Side-chain changes in an antibody Fv against a Staphylococcus aureus DegV protein

A methionine at the end of a helix, with acidic residues nearby, marked the site on the DegV domain-containing 15.5 kDa protein of Staphylococcus aureus against which an antibody Fv was modelled.

Target sequence: MAKQIIVTDSTSDLSHEYLKQHNIHVIPLSLTIDGKSYTDQADISSSEYIDHIENDADVKTSQPPIGRFIETYEQLAQDDVEIISIHLSSGLSGTYNTAVQASHMVDGNITVIDSKSISFGLGYQIKQIVELVLLQSKKI

Starting Fv: VH: QVQLVQSGAEVKKPGASVKVSCKASGYTSDYAAAHWVRQAPGQGLEWMGRILVYIGTTKYAPRLQDRVTMTRDTSTSTVYMELSSLRSEDTAVYYCARIDPQNEQYWGQGTTVTVSS VL: DVVMTQSPLSLPVTLGQPASISCKSSQSLLRGNNDRYLNWFQQRPGQSPRRLIYETSNRDSGVPDRFSGSGSGTDFTLKISRVEAEDVGVYYCMQRLFFPLTFGQGTRLEIK

This is the structural model for those sequences.
Amino acid sequence: MAKQIIVTDSTSDLSHEYLKQHNIHVIPLSLTIDGKSYTDQADISSSEYIDHIENDADVKTSQPPIGRFIETYEQLAQDDVEIISIHLSSGLSGTYNTAVQASHMVDGNITVIDSKSISFGLGYQIKQIVELVLLQSKKI
Amino acid sequence: QVQLVQSGAEVKKPGASVKVSCKASGYTSDYAAAHWVRQAPGQGLEWMGRILVYIGTTKYAPRLQDRVTMTRDTSTSTVYMELSSLRSEDTAVYYCARIDPQNEQYWGQGTTVTVSS
Amino acid sequence: DVVMTQSPLSLPVTLGQPASISCKSSQSLLRGNNDRYLNWFQQRPGQSPRRLIYETSNRDSGVPDRFSGSGSGTDFTLKISRVEAEDVGVYYCMQRLFFPLTFGQGTRLEIK
Repeated sequence: MAKQIIVTDSTSDLSHEYLKQHNIHVIPLSLTIDGKSYTDQADISSSEYIDHIENDADVKTSQPPIGRFIETYEQLAQDDVEIISIHLSSGLSGTYNTAVQASHMVDGNITVIDSKSISFGLGYQIKQIVELVLLQSKKI
Repeated sequence: QVQLVQSGAEVKKPGASVKVSCKASGYTSDYAAAHWVRQAPGQGLEWMGRILVYIGTTKYAPRLQDRVTMTRDTSTSTVYMELSSLRSEDTAVYYCARIDPQNEQYWGQGTTVTVSS
Repeated sequence: DVVMTQSPLSLPVTLGQPASISCKSSQSLLRGNNDRYLNWFQQRPGQSPRRLIYETSNRDSGVPDRFSGSGSGTDFTLKISRVEAEDVGVYYCMQRLFFPLTFGQGTRLEIK
């Protein structure tokens, strides 16, 4: 059976503990706060950027750079690995399309999914995938 | 308009090495996969390996992994394939191909390598 | 290694008639609902290869609509609805799901 590895972005509302427990790889979106760039969830926490928003800072988000997807997929791609890359709605961000572009260059078993959701909706879909993977591994 | 221009034909003795270059012109993106494919006279296509230009990582066909090295120079938009310990069976046309993020492909003209004693 | 087996290996065709080339994979290339891993290439006499079809059925830029690809799992087909003189050459299928990437043996298309 192929090992299944989930890749997502930083918009899922999943806790760091849940992500770590299930080995879910997160490619964070970029944040710009008053002209200074940060990597979401790596350089700045949710509570920190909420503080900036509450103080009327100029906060902008952008999709992750394609290089981050390429690096992640190349690191994970192996013959016995299925990469399931699921992202926030393509209607809200270029993140899904960027993941698709990266998947054109990294050969192997990569499935890119447009969740058509964000936040709780994206997190719910990821949890459903995790449950399917767990059920599959219990069928020994 | 993207063009891939490969280095010229080579004649080599068994045991030598060959290094073939493949330069992209009219192309500014570092986000490409560069593949090398060879074709022995009268034969089909054999995939040799691939280099991701952005990060420089490689994957090689297992038959060749002990003899092939792929590198890149992003400042000149050039990728290289070096094959060592040449044998007569390595006589072939060597092609480079690039795939960009939009899944568009580009092929070099081919480089004939002849290995003879 | 995944073996890609083409048939026929030689395909003489009358101008204006259809042509069909089969490619079979020794392992399934279907992952989820995606058939993203099978490409078709054309090599005209004296030229470099070019990709005609990617992801089983999508034509590359500049490829005439008389070319079509189909299939799933282990069985794939390239069709030319009406063969033209410029279609002479060798056609290869290739899989990109498993390492190493592997080509079929090629199908030589000739006008008879």

All structures were computed, and each shift in binding reflected how a predictive model rated the interface, not a measurement. Numbering ran sequentially along each chain rather than by an antibody scheme. Antibody residues are marked heavy or light; all others belong to the target.

Initially, heavy Tyr31, Ala33, Leu52 and Pro101 surrounded the target's Met105, while heavy Arg50 formed a salt bridge with Glu74. The light chain met the loops carrying Asp79 and Asp107. Each candidate was made from, and compared with, the best design so far, called the baseline.

Light Phe99Thr and Leu101Arg, both in CDR-L3, were together predicted to boost binding and entered the baseline. Leucine had only rested against Asp107, whereas arginine formed a salt bridge with it, as heavy Arg50 now also did. Threonine kept neither the phenylalanine's packing against Asp107 nor its backbone hydrogen bond to Asp79. Polar side chains plausibly suited these acidic loops, although this comparison could not separate the two changes.

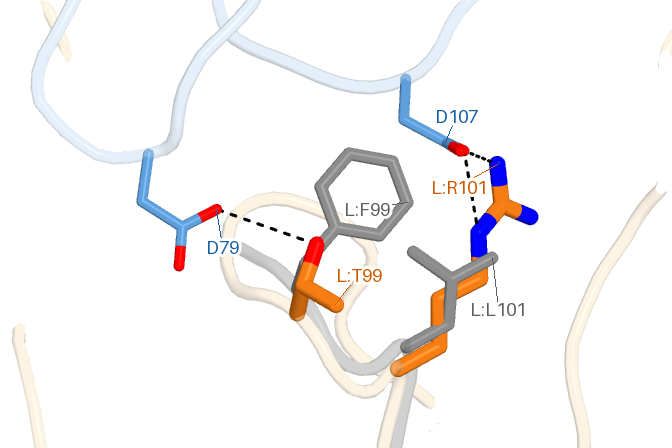
Light Phe99Thr and Leu101Arg, with old side chains in gray, new ones in orange, and target Asp79 and Asp107 in blue. Here and below, any dashes link polar atoms that lie close in one sampled model; a bond that most other predictions lack is treated as absent in the text.

Heavy Ile99Thr in CDR-H3 left predicted binding essentially unchanged and was not kept. Either side chain only grazed His104 and Met105, so exchanging a hydrophobic group for a smaller, polar one probably mattered little.

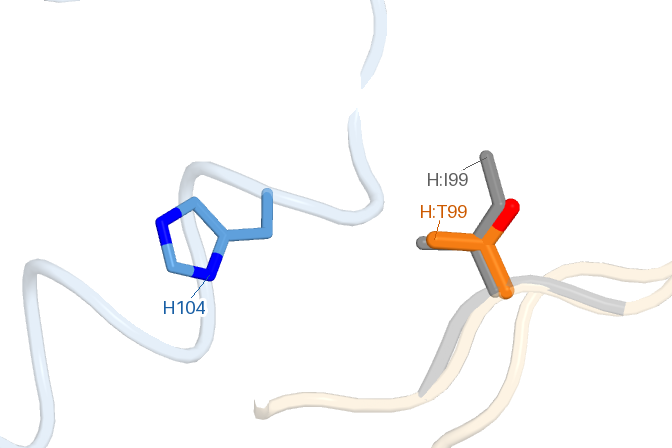
Heavy Ile99Thr beside target His104.

Combining heavy Leu52Ile, Asp100Arg and Gln102Thr with light Arg31Tyr was predicted to diminish binding greatly. In the baseline, heavy Leu52 lay against Glu74 and Met105, light Arg31 met Asn109, and heavy Asp100 and Gln102 brushed the helix around His104. The candidate could not be placed reliably, so its contacts offered no explanation.

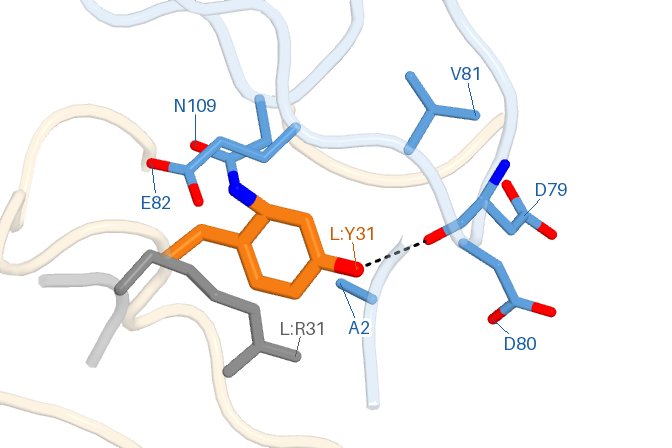
Light Arg31Tyr with target residues including Asp79, Glu82 and Asn109.

Heavy Ile99Thr, Gln102Glu and Gln105Asp, together with light Asn34Arg, were predicted to boost binding, and all four were carried forward. Heavy Glu102 hydrogen-bonded to the target's Gln101, which the glutamine had scarcely reached; the other changed residues had marginal contact or none. Light Arg96 gained bonds to Asp107 and the His104 backbone, while heavy Arg50 lost its bridge to Asp107. The glutamate was a plausible contributor, but was never tested alone.

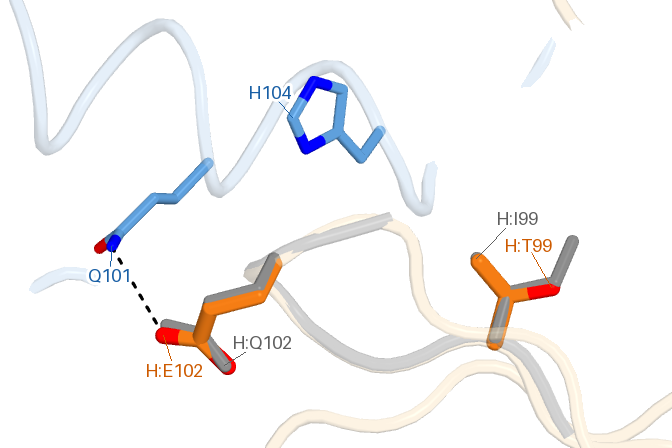
Heavy Gln102Glu and Ile99Thr with target Gln101 and His104.

A boost in predicted binding followed light Pro100Ser, which joined the baseline. Neither residue at this CDR-L3 position made lasting contact with the target. However, light Tyr37 and Arg96 gained hydrogen bonds to the backbone of Ile110 and Val106, respectively, and heavy Ile55 reached Ile70. Removing the rigid proline ring may have let the surrounding loops settle more favorably.

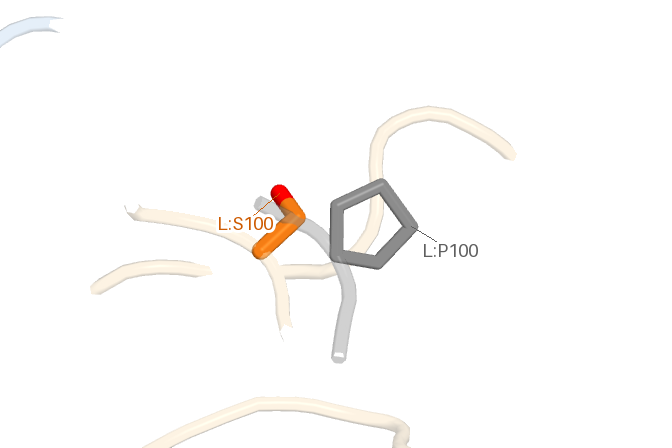
Light Pro100Ser, with no target residue near enough to draw.

The reversion light Thr99Phe was predicted to diminish binding, so threonine stayed. In this baseline, the threonine lay against Ala77 and Gln78 and hydrogen-bonded to Asp79 through both backbone and side chain. Phenylalanine kept the backbone bond and rested against Asp79, but lost the rest. A small hydroxyl-bearing side chain apparently fitted this polar loop better than an aromatic ring.

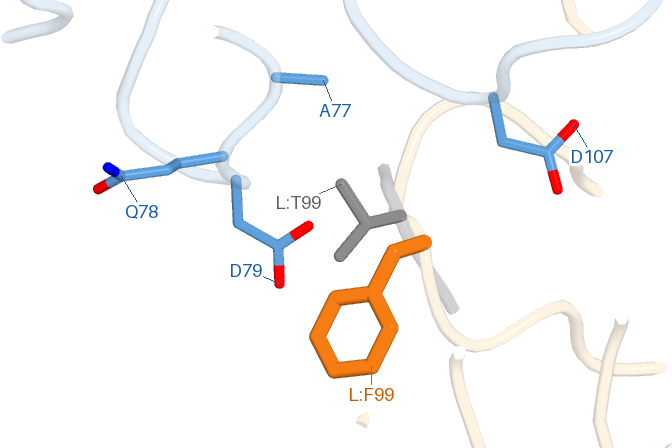
Light Thr99Phe with target Ala77, Gln78, Asp79 and Asp107.

Light Arg36Leu in CDR-L1 made no appreciable difference to predicted binding, and the baseline stood. Leucine lost the arginine's hydrogen bond to the Ile110 backbone, but light Arg34 gained one to the Val112 backbone, possibly compensating along the same stretch of the target.

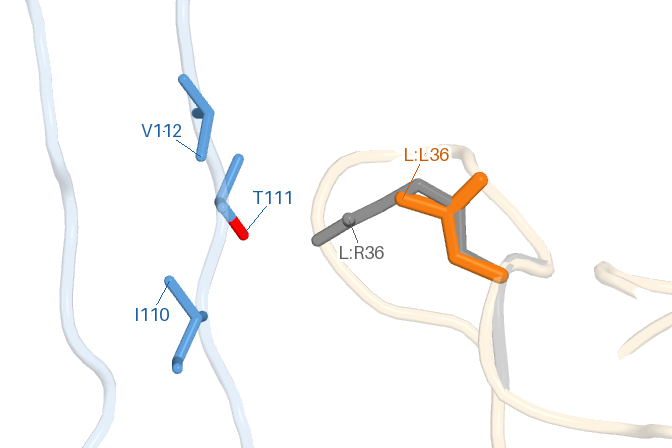
Light Arg36Leu with target Ile110, Thr111 and Val112.

Predicted binding was sharply diminished by heavy Tyr31Leu, Thr99Tyr and Pro101Asn combined with light Phe98Lys. Heavy Tyr31 and Pro101 had both covered Ile66 and Met105, heavy Thr99 had skimmed His104 and Met105, and light Phe98 had leaned on Asp79. Disrupted hydrophobic packing was a reasonable suspicion, but no dependable structure emerged to support it.

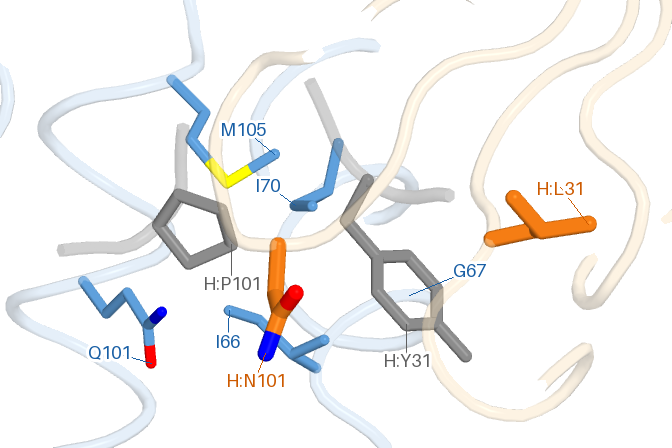
Heavy Pro101Asn and Tyr31Leu with target Ile66, Gly67, Ile70, Gln101 and Met105.

Heavy Asp30Thr and Tyr54Asp with light Arg34Gly and Thr99Ser were predicted to diminish binding markedly. The antibody shifted, and light Ser99 lost the threonine's hold on the Asp79 loop, only brushing Asp107. Heavy Asp54 bonded to the backbone of Ile66 and Gly67, replacing the tyrosine's packing against Gly67; the other two positions stayed out of steady contact. Lost packing of heavy Tyr31, Ala33 and Leu52 against Ile70, Met105 and Glu74, respectively, may have outweighed the new bonds.

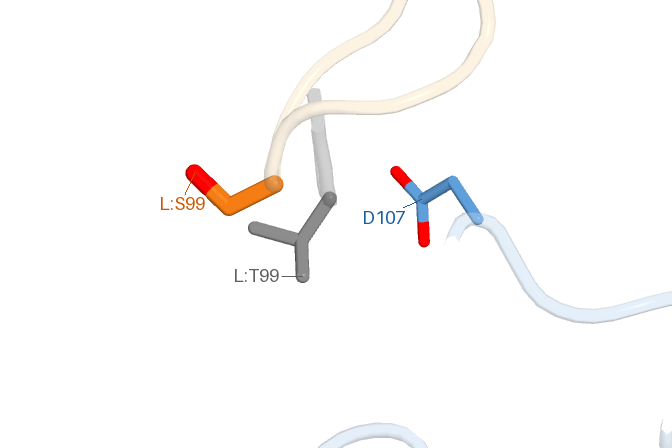
Light Thr99Ser near target Asp107, with the baseline superimposed on the candidate's pose.

With heavy Thr57Trp and light Arg36Trp, predicted binding held about level, and neither was adopted. Heavy Trp57 gave up the threonine's hydrogen bond to Glu74 but spread across Glu71, Glu74 and Gln75. Light Trp36 lost the bond to Ile110 and hardly reached that strand. Broader packing may have offset the missing polar contacts.

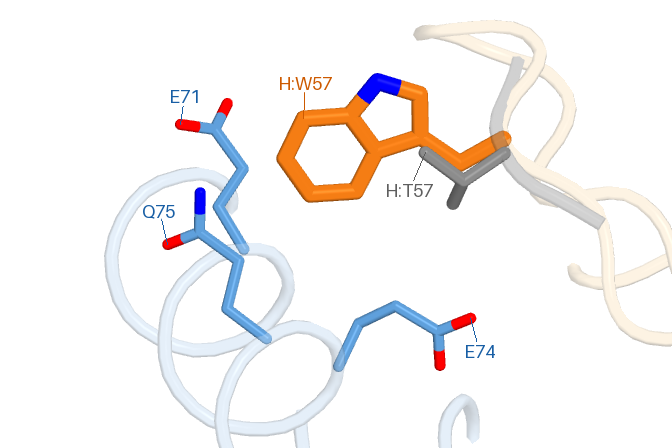
Heavy Thr57Trp with target Glu71, Glu74 and Gln75.

Heavy Ala34Val with light Arg34Gly, Asp35Asn and Arg101Leu was predicted to leave binding much as it was, and the baseline remained. The first three positions had no persistent contacts before or after. Light Leu101 still touched Asp107 but could not form the salt bridge, while light Asn33 and Tyr37 gained hydrogen bonds to Thr111 and Asn109, respectively. The bridge thus seemed dispensable in this combination.

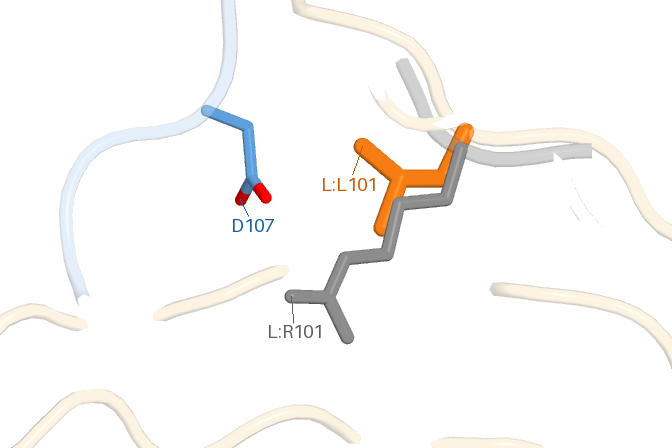
Light Arg101Leu beside target Asp107.

Heavy Lys59Asn in CDR-H2 was roughly neutral for predicted binding and was set aside. The shorter asparagine lost the lysine's hydrogen bond to the Ala77 backbone and only grazed Glu74, while light Arg36 gained a bond to Thr111. The lysine's contact was probably minor or easily replaced.

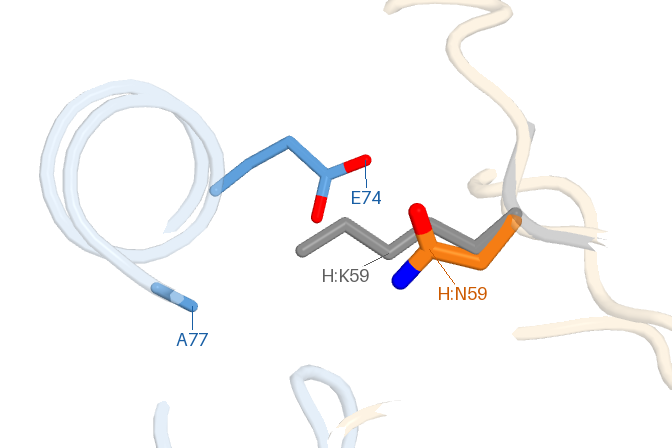
Heavy Lys59Asn with target Glu74 and Ala77.

Heavy Ala33Phe, Ile55Lys and Asp100Tyr plus light Leu97Tyr greatly diminished predicted binding. Heavy Phe33 reached beyond Met105 to Ile70 and Val106, heavy Lys55 traded packing against Ile70 for a salt bridge with Glu71, and heavy position 100 stayed marginal. Yet the antibody moved: heavy Tyr31 left Ile70 and Met105, and light Tyr97 lost the leucine's packing and backbone hydrogen bond with Asn109. The added bulk may have displaced the antibody despite creating local contacts.

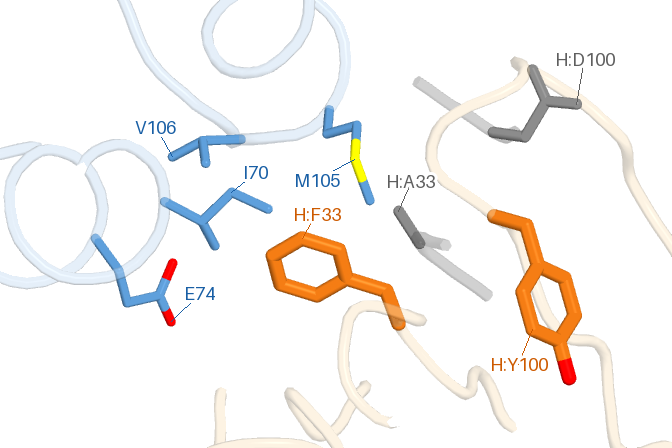
Heavy Ala33Phe and Asp100Tyr with target Ile70, Glu74, Met105 and Val106.

The combination of heavy Tyr31Met, Arg50Asn, Asp100Trp and Asn103Tyr was predicted to diminish binding severely. It replaced the ring covering Ile66, Ile70 and Met105, removed the charge paired with Glu74, and enlarged residues beside His104. Any of these could have mattered, but the modelled complex was too uncertain to tell.

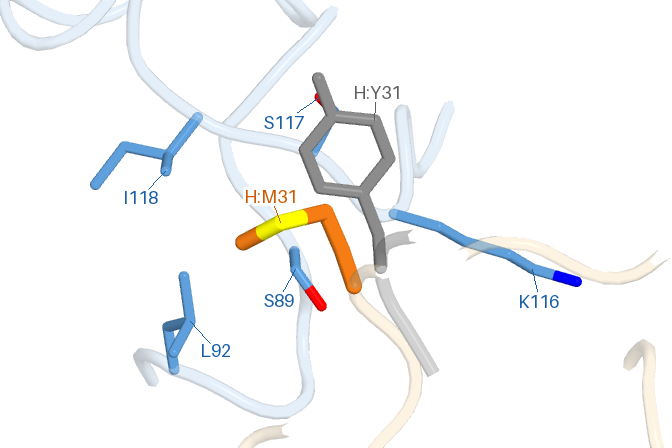
Heavy Tyr31Met with target Ser89, Leu92 and Lys116 to Ile118, with the baseline superimposed on the candidate's pose.

Predicted binding was also much diminished with heavy Tyr54Met, Thr57Asp, Thr99Ile and Asn103Arg. Heavy Tyr54, Thr57 and Asn103 had contacted Gly67, Glu74 and His104, respectively, while heavy Thr99 had been marginal. An aspartate beside Glu74 might have been repelled, though without a trustworthy structure this remained conjecture.

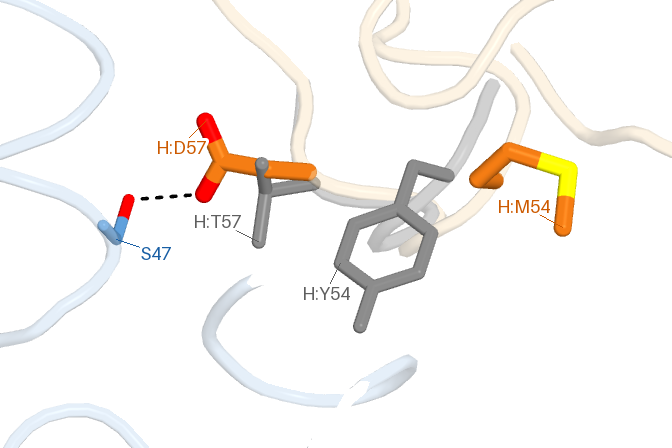
Heavy Thr57Asp and Tyr54Met with target Ser47, with the baseline superimposed on the candidate's pose.

The best design carried heavy Ile99Thr, Gln102Glu and Gln105Asp with light Asn34Arg, Phe99Thr, Pro100Ser and Leu101Arg. Together these were predicted to boost binding far beyond the start, and the interface was modelled with confidence.

Final Fv: VH: QVQLVQSGAEVKKPGASVKVSCKASGYTSDYAAAHWVRQAPGQGLEWMGRILVYIGTTKYAPRLQDRVTMTRDTSTSTVYMELSSLRSEDTAVYYCARTDPENEDYWGQGTTVTVSS VL: DVVMTQSPLSLPVTLGQPASISCKSSQSLLRGNRDRYLNWFQQRPGQSPRRLIYETSNRDSGVPDRFSGSGSGTDFTLKISRVEAEDVGVYYCMQRLFTSRTFGQGTRLEIK

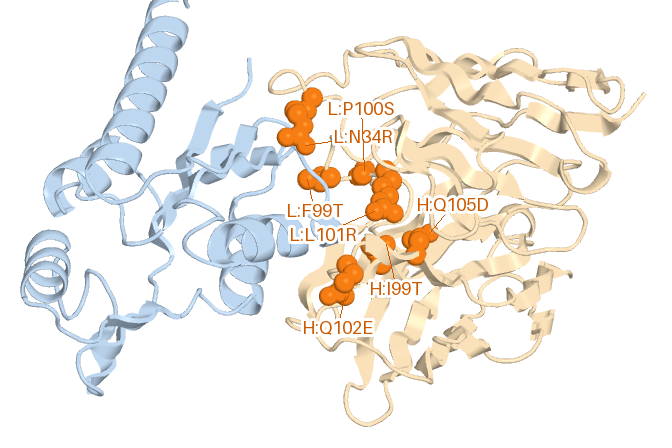
The final complex, with the target in pale blue, the antibody in pale orange and the changed side chains as orange spheres.

Overall, the predictions favored hydrophobic cover over Ile66, Ile70 and Met105, supplied by aromatic heavy Tyr31, small heavy Ala33, and nonpolar heavy Leu52 and Pro101, although these were varied only in combinations. Around that patch they favored polar partners: heavy Arg50 for Glu74, light Arg96 for Asp107 and the nearby backbone, and light Thr99 rather than phenylalanine for Asp79, with light Leu97 lying against Asn109. Serine was preferred to proline at light position 100 despite making no steady contact. Heavy Glu102 and light Arg101 belonged to favorable combinations, but their individual value was unproven, while light position 36 and heavy positions 57 and 59 tolerated the replacements tried. The predictions argued against changing several contact residues at once, including sets that added bulk near Met105, since such candidates often shifted or lost a well-defined placement.